# Substitutions in a nanobody against a lipoyl-binding domain-containing protein

The surface that this nanobody covers is a patch of beta strands and loops on its target, a lipoyl-binding domain-containing protein. It includes the extended start of the target chain, several neighbouring hydrophobic side chains, and a scattering of charged ones. Structures and outcomes here are computed rather than measured, so every statement about binding is a prediction drawn from a model of the interface.

Target sequence: MPFMYELTLAPGEPEYTFVQQLVPVGTLVSTGQPVATLTDGAMEYHVPAPRQGLIVQWFVEHGGRVAGNDGLARIVCEGEAEEVPPASPMRLG

Starting nanobody: QWQLVESGGGLVQAGGSLRLSCTASGFTFSESFMGWYRQTAGNEREWVAAISPDGSTVYADSVKGRFTISRDNAKNTVYLQMNSLKPEDTAVYYCAAADLRRRVRVSDFDYWGQGTPVTVSS

A model of the two together, with the target as the first chain:
Amino acid sequence: MPFMYELTLAPGEPEYTFVQQLVPVGTLVSTGQPVATLTDGAMEYHVPAPRQGLIVQWFVEHGGRVAGNDGLARIVCEGEAEEVPPASPMRLG
Amino acid sequence: QWQLVESGGGLVQAGGSLRLSCTASGFTFSESFMGWYRQTAGNEREWVAAISPDGSTVYADSVKGRFTISRDNAKNTVYLQMNSLKPEDTAVYYCAAADLRRRVRVSDFDYWGQGTPVTVSS
């Protein structure tokens, strides 16, 4: 059975600027697949999908500000509804 | 009361076509994520196609190029045009909806139809 979860940034993450969506609505992503790019002004970061699923909605666009506990996207995945861990951005380079 | 009603299923020869319809009532259709799912006996439902409120579409690899999802917001209806049907497309097809305006961390899909059976004979 499908359920939905919000892709959120882990608690305690600093404020970032949303750079871009790496995949459009309708993309089936794998666990750990980068789905967005953020910047803190100095470095760029990838946001990994916490769990395999279909991206059905983005909550942020280029230039938006996001921080810990903020939701970035809604994802539909298969299985019984359960808590999905938040994402920790991973520094590029 | 929120309801989805599928129609258009039936028996068809391999290589044939069917058009499924799903009519919604009792919720804001234009703001909803709509999808088609299918289920064979003894298996979990698998997604087939989906359409977002902005009209963006996505398809499972197994149906890409053969199936087309579309929506008519004026009629509160989503369609699945199924062409070049194969015996492995035989399943009960379900329409499902999620209201994307609600912000919750985790939720089940809000609305499902009862299903419309499709049989593709070889």

Numbering runs sequentially along each chain and follows no antibody scheme. Target residues are always marked as such, and all others belong to the binder.

Of the three binding loops, CDR3 makes most of the starting contacts, pairing its backbone with target Met4 and Glu6. Phe33 in CDR1 and Val58 in CDR2 meet target Leu54, while framework residues cover target Met1 and Pro2. Each round is compared with the parent, the best design so far.

## Round 1: valine 58 to histidine

Once His58 is introduced, the predicted interaction with the target stays about the same. Val58 rests against target Leu54, but the variant cannot be placed reliably, so how the larger, more polar histidine is accommodated is unknown. The parent is kept.

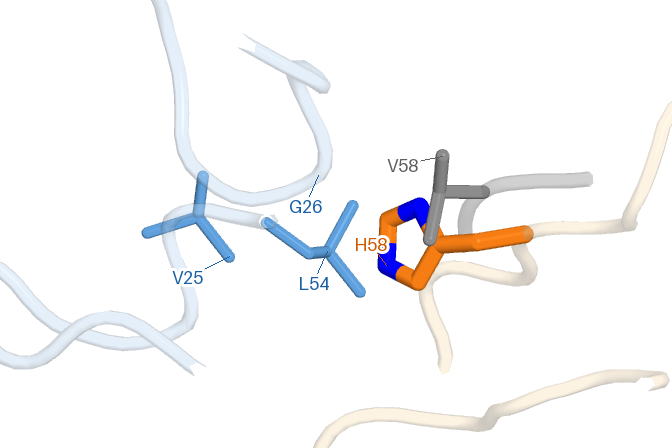
Valine 58 to histidine, with the old side chain gray, the new one orange, and target Val25, Gly26 and Leu54 blue. Each close-up shows one of several predicted models, with close polar atoms joined by dashes; the description keeps to bonds found in a majority of the models.

## Round 2: leucine 100 to methionine, arginine 103 to aspartate

Within the binder, the change to Met100 and Asp103 decreases predicted affinity. In the parent, Leu100 lies against target Val56 and Gln57, and Arg103 forms a salt bridge with target Glu6. The variant has no dependable pose, though aspartate may turn that attraction into repulsion. Neither substitution is kept.

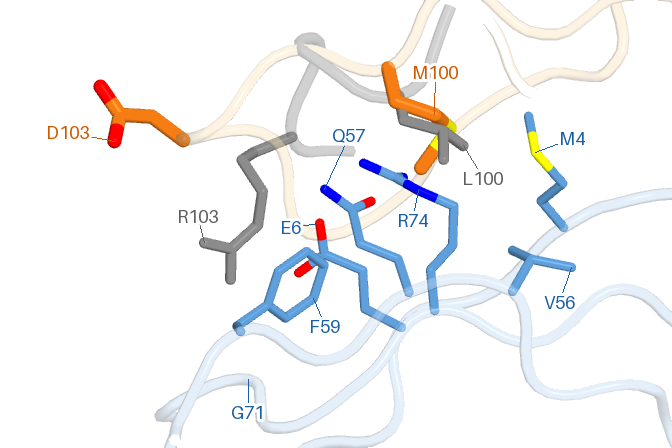
Leucine 100 to methionine and arginine 103 to aspartate, overlaid on the parent's pose near target Glu6, Val56 and Gln57.

## Round 3: phenylalanine 33 to leucine, serine 107 to tryptophan

Leu33 and Trp107 render the binder less sticky in the model, so the parent stays. Phe33 covers target Leu54 and Val56, and Ser107 pairs its backbone with target Met4. Leucine may cover less surface, or tryptophan may crowd the pairing, but the new contacts are uncertain.

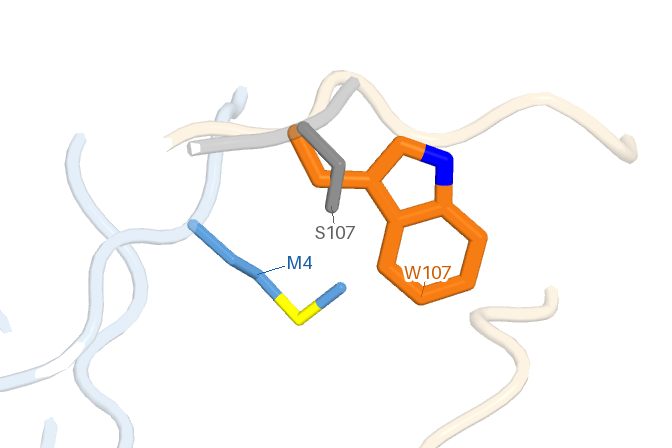
Serine 107 to tryptophan beside target Met4.

## Round 4: valine 106 to tyrosine, aspartate 110 to glycine

The variant with Tyr106 and Gly110 is expected to bind more weakly than the parent and is dropped. Val106 nestles among target Phe3, Ala81 and Glu82, whereas Asp110 has no consistent partner on the target. Without a trustworthy pose, crowding by tyrosine and loosening of the loop by glycine both remain possible.

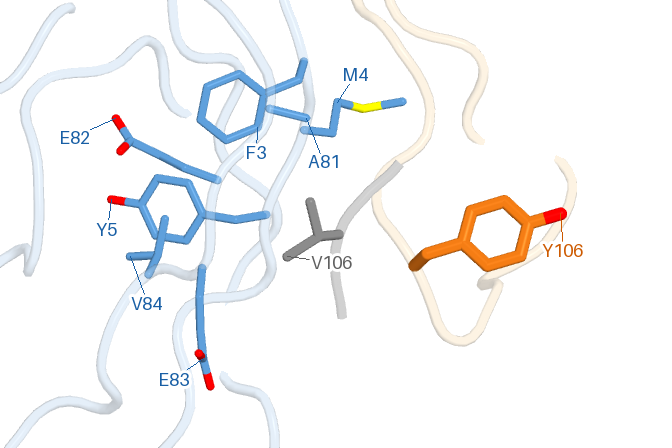
Valine 106 to tyrosine near target Phe3, Ala81 and Glu82.

## Round 5: leucine 100 to lysine, valine 106 to threonine

Predicted affinity after the change to Lys100 and Thr106 is reduced, and the parent stands. Both substitutions put polar groups where hydrophobic side chains meet the target. Shedding water from those groups could be costly, although the model does not settle where they sit.

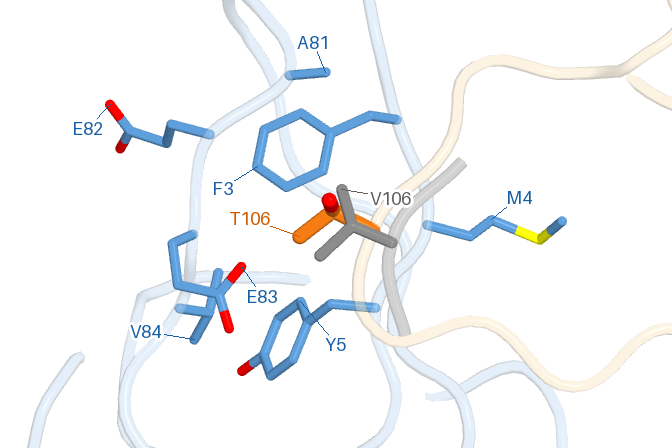
Valine 106 to threonine near target Phe3, Ala81 and Glu82.

## Round 6: arginine 103 to glycine, phenylalanine 109 to glutamine

Once Gly103 and Gln109 are introduced, the modelled interaction weakens. The pose is uncertain, but glycine cannot form the salt bridge to target Glu6, and glutamine probably suits nonpolar target Pro2 and Val76 less well than phenylalanine does. Both are set aside.

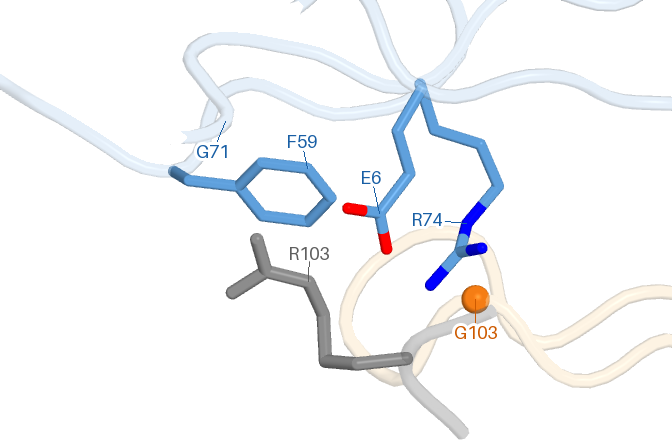
Arginine 103 to glycine, overlaid on the parent's pose near target Glu6, Phe59 and Arg74.

## Round 7: serine 52 to leucine

Within the binder, the change to Leu52 greatly increases predicted affinity. Ser52, in CDR2, only grazes target Val25, whereas leucine settles against both target Val25 and Val56. Elsewhere, Val58 gains contact with target Leu28, and Phe109 with target Phe3.

Because the substitution comes alone, the gain belongs to it. The likely reason is that a longer, nonpolar side chain buries hydrophobic surface that serine leaves open. This variant becomes the parent.

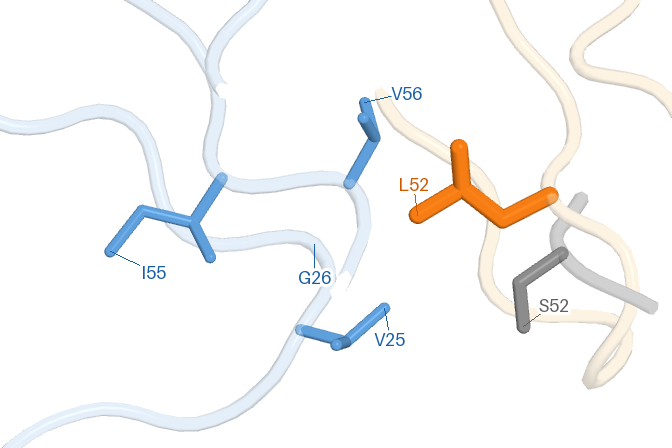
Serine 52 to leucine beside target Val25 and Val56.

## Round 8: arginine 105 to lysine, valine 106 to serine

The variant with Lys105 and Ser106 is predicted to bind more weakly than the parent and is dropped. Lys105 preserves the backbone pairing with target Glu6. Ser106 gives up valine's contacts, instead touching target Tyr5 and hydrogen bonding to the backbone of target Met4. Val104 also loses its backbone hydrogen bond to target Glu6, and the new contacts apparently fail to compensate.

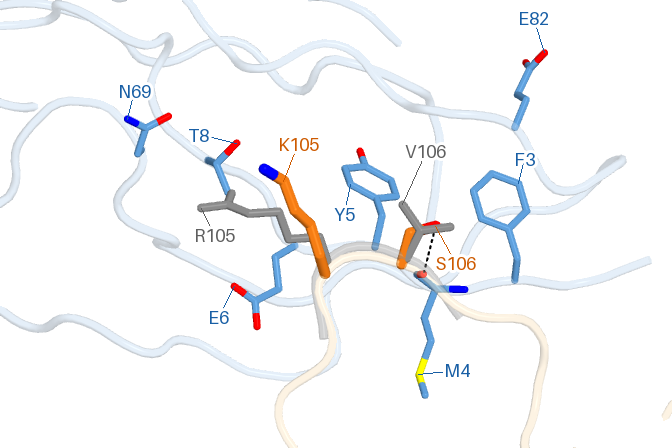
Arginine 105 to lysine and valine 106 to serine near target Met4, Tyr5 and Glu6.

## Round 9: valine 58 to alanine, phenylalanine 109 to isoleucine

Computed affinity after the change to Ala58 and Ile109 is improved. Ala58 keeps contact with target Leu54 while releasing target Gly26 and Leu28. Ile109 still lies against target Pro2, Met4 and Val76, and adds a hydrogen bond between its backbone and that of target Pro2. Meanwhile, Ser56 reaches target Val25, and Leu100 leaves target Val56.

Smaller side chains may let the backbones approach more closely, though neither substitution can take the credit alone. Both are carried forward.

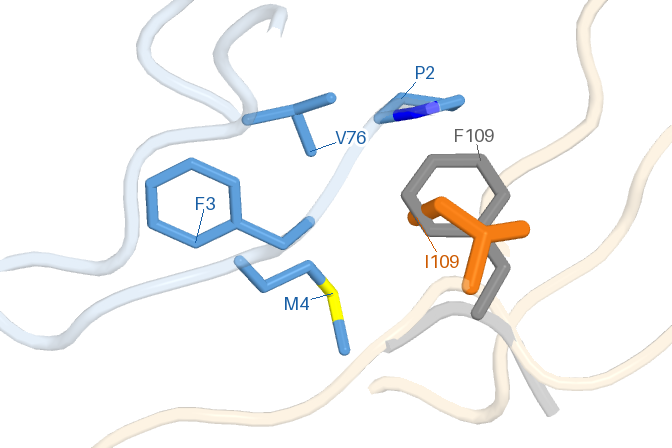
Phenylalanine 109 to isoleucine among target Pro2, Phe3, Met4 and Val76.

## Round 10: leucine 52 to phenylalanine, leucine 100 to phenylalanine

Phe52 and Phe100 render the binder far less sticky in the model, and it adopts a different pose. Position 52 moves from target Val25 and Val56 to target Val76 and Glu78. Position 100 trades its backbone hydrogen bonds to target Gln57 and Arg74 for contact with target Leu28, Gln52 and Glu78. One or both rings may not fit the original arrangement. The leucines stay.

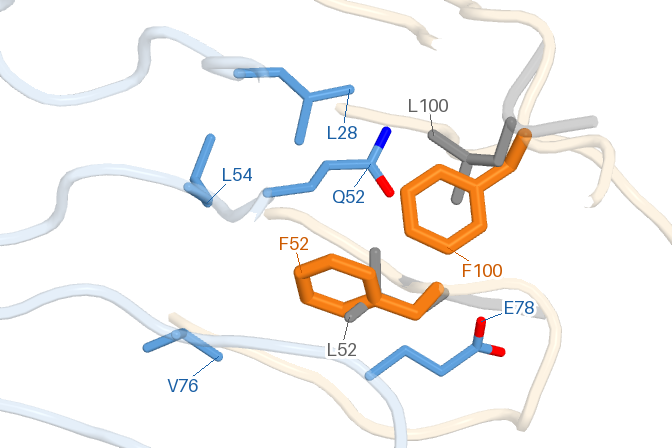
Leucines 52 and 100 to phenylalanine, with the parent overlaid on the new pose near target Leu28, Val76 and Glu78.

## Round 11: valine 104 to tyrosine, valine 106 to asparagine

The variant with Tyr104 and Asn106 is expected to bind more weakly than the parent. Val104's backbone hydrogen bond to target Glu6 gives way to a glancing contact, and Asn106 meets target Tyr5 in place of target Phe3, Ala81 and Glu82. Ser56 also loses target Val25. CDR3 seems less well seated, and both valines are retained.

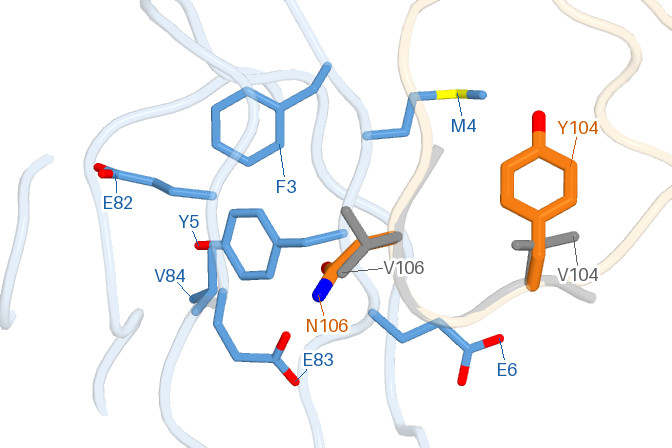
Valine 104 to tyrosine and valine 106 to asparagine near target Phe3, Tyr5 and Glu6.

## Round 12: alanine 58 to leucine, leucine 100 to isoleucine

Within the binder, the change to Leu58 and Ile100 sharply decreases predicted affinity, so the parent stays. Position 58 shifts from target Leu54 to target Gly26. Ile100 keeps the backbone hydrogen bonds and adds packing against target Met4 and Arg74. Arg105 gains a hydrogen bond to target Thr8, but Phe33 loses target Val76 and Ser56 loses target Val25. These mixed changes do not readily explain so large a drop.

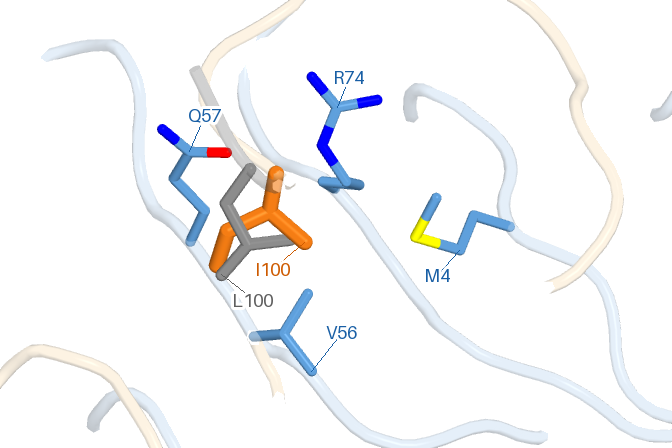
Leucine 100 to isoleucine near target Met4, Gln57 and Arg74.

## Round 13: alanine 58 to leucine, arginine 103 to tyrosine

Leu58 and Tyr103 make the modelled binder far less sticky, and neither is kept. No reliable pose emerges, but tyrosine lacks the charge for a salt bridge with target Glu6. Leu58 is shared with the previous round's large loss, which casts suspicion on it without isolating it.

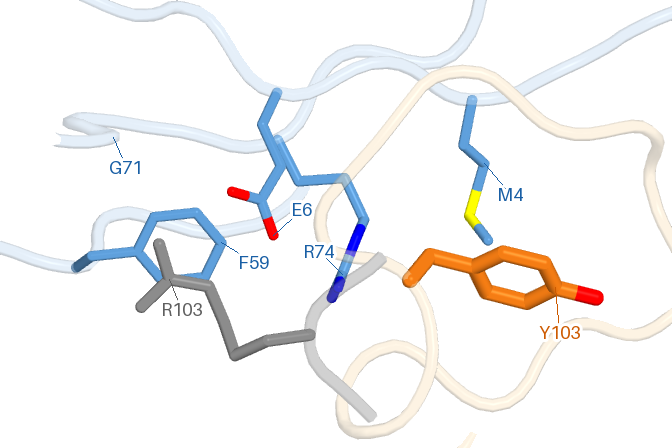
Arginine 103 to tyrosine, overlaid on the parent's pose near target Glu6, Phe59 and Arg74.

## Round 14: phenylalanine 33 to tyrosine, aspartate 108 to proline

The variant with Tyr33 and Pro108 is predicted to bind more strongly than the parent. Tyr33 keeps the ring's contacts with target Val56 and Val76. Asp108 only brushes target Pro2, Phe3 and Ala81, whereas proline rests against that alanine.

Proline may also stiffen CDR3, and it removes a negative charge near an acidic stretch of the target. Its contribution cannot be separated from tyrosine's, and both enter the new parent.

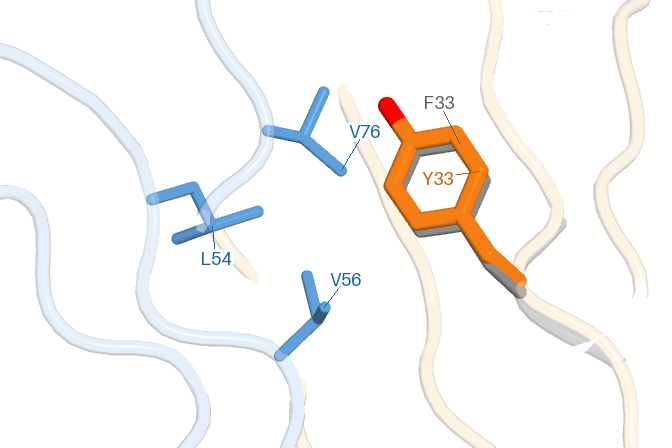
Phenylalanine 33 to tyrosine beside target Leu54, Val56 and Val76.

## Round 15: leucine 100 to glycine, arginine 103 to aspartate

Predicted affinity after the change to Gly100 and Asp103 is reduced. Gly100 keeps the backbone hydrogen bond to target Arg74 but loses the one to target Gln57, and Asp103 makes no lasting contact. The pose shifts, separating Tyr33 from target Val56 and Leu52 from target Val25. This suggests that CDR3 helps position the other loops. The parent is kept.

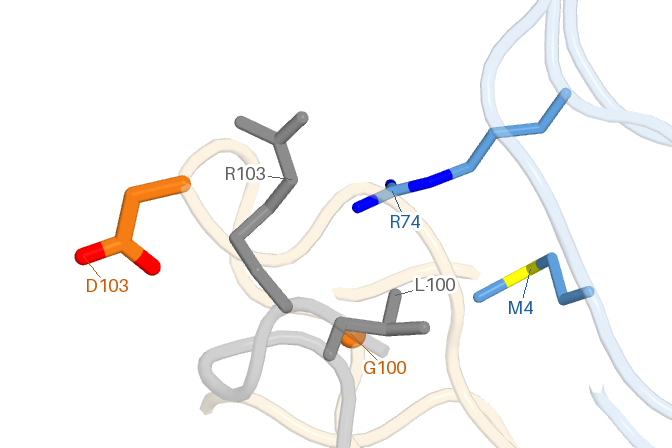
Leucine 100 to glycine and arginine 103 to aspartate, with the parent overlaid on the new pose near target Met4 and Arg74.

## Round 16: arginine 103 to tyrosine

Once Tyr103 is introduced alone, the computed interaction weakens. Tyrosine still touches target Glu6 but loses the salt bridge and the contact with target Phe59. Val104 loses its hydrogen bond to target Glu6 and Val106 leaves target Glu82, although Leu100 regains target Val56. Arginine's interactions appear to outweigh any repulsion from nearby target Arg74, and it stays.

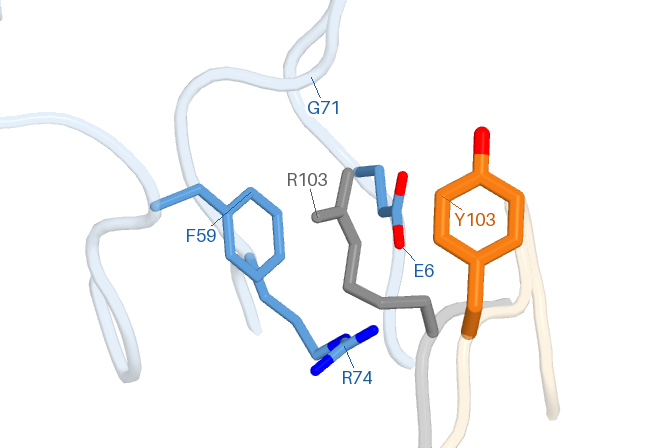
Arginine 103 to tyrosine near target Glu6, Phe59 and Arg74.

## Round 17: valine 106 to lysine, serine 107 to isoleucine

Within the binder, the change to Lys106 and Ile107 decreases predicted affinity. Ile107 preserves serine's contacts with target Met4, but Lys106 leaves valine's site for target Tyr5. Val104 loses its hydrogen bond to target Glu6, and Pro108 parts from target Ala81. The resemblance to rounds 8 and 11 suggests position 106 as the cause. Neither substitution is kept.

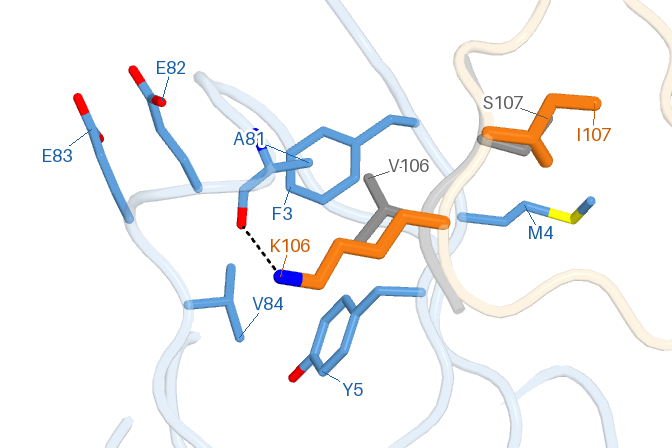
Valine 106 to lysine and serine 107 to isoleucine near target Met4, Tyr5 and Ala81.

## The resulting design

The best design overall is the round 14 variant, which is predicted to bind far better than the start. It differs from the start in carrying Tyr33, Leu52, Ala58, Pro108 and Ile109.

Final nanobody: QWQLVESGGGLVQAGGSLRLSCTASGFTFSESYMGWYRQTAGNEREWVAAILPDGSTAYADSVKGRFTISRDNAKNTVYLQMNSLKPEDTAVYYCAAADLRRRVRVSPIDYWGQGTPVTVSS

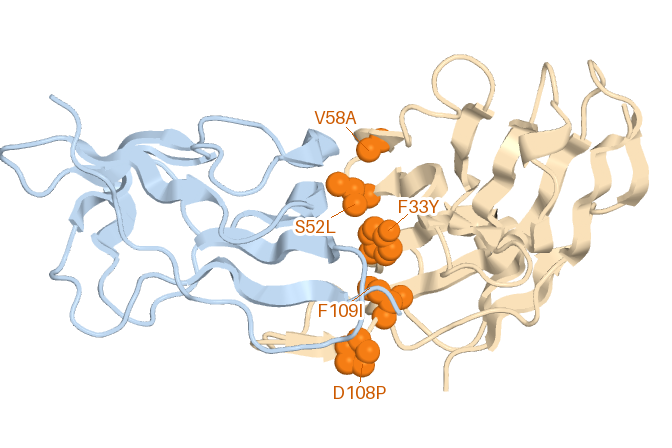
The whole final complex, with the target pale blue, the binder pale orange, and side chains that differ from the start as orange spheres.

## What this target wants from a binder

The predictions favor a CDR3 whose backbone runs along the start of the target chain, with Arg105, Ser107 and Ile109 pairing with target Glu6, Met4 and Pro2, respectively. Arginine is preferred at 103, where it reaches target Glu6 and Phe59. Valine at 106 and leucine at 100 also appear well suited: every variant replacing either fares worse, though always with a second substitution present.

Over the hydrophobic patch, the predictions favor nonpolar side chains of fitting size. The clearest case is leucine at 52 against target Val25 and Val56. Alanine at 58 with isoleucine at 109, and tyrosine at 33 with proline at 108, are supported as pairs.

The same predictions argue against removing or reversing the charge at 103, placing polar or bulky residues at 106, and putting phenylalanine at both 52 and 100. Leucine at 58 is also suspect, although histidine's neutral result on an earlier parent means size alone may not be the reason.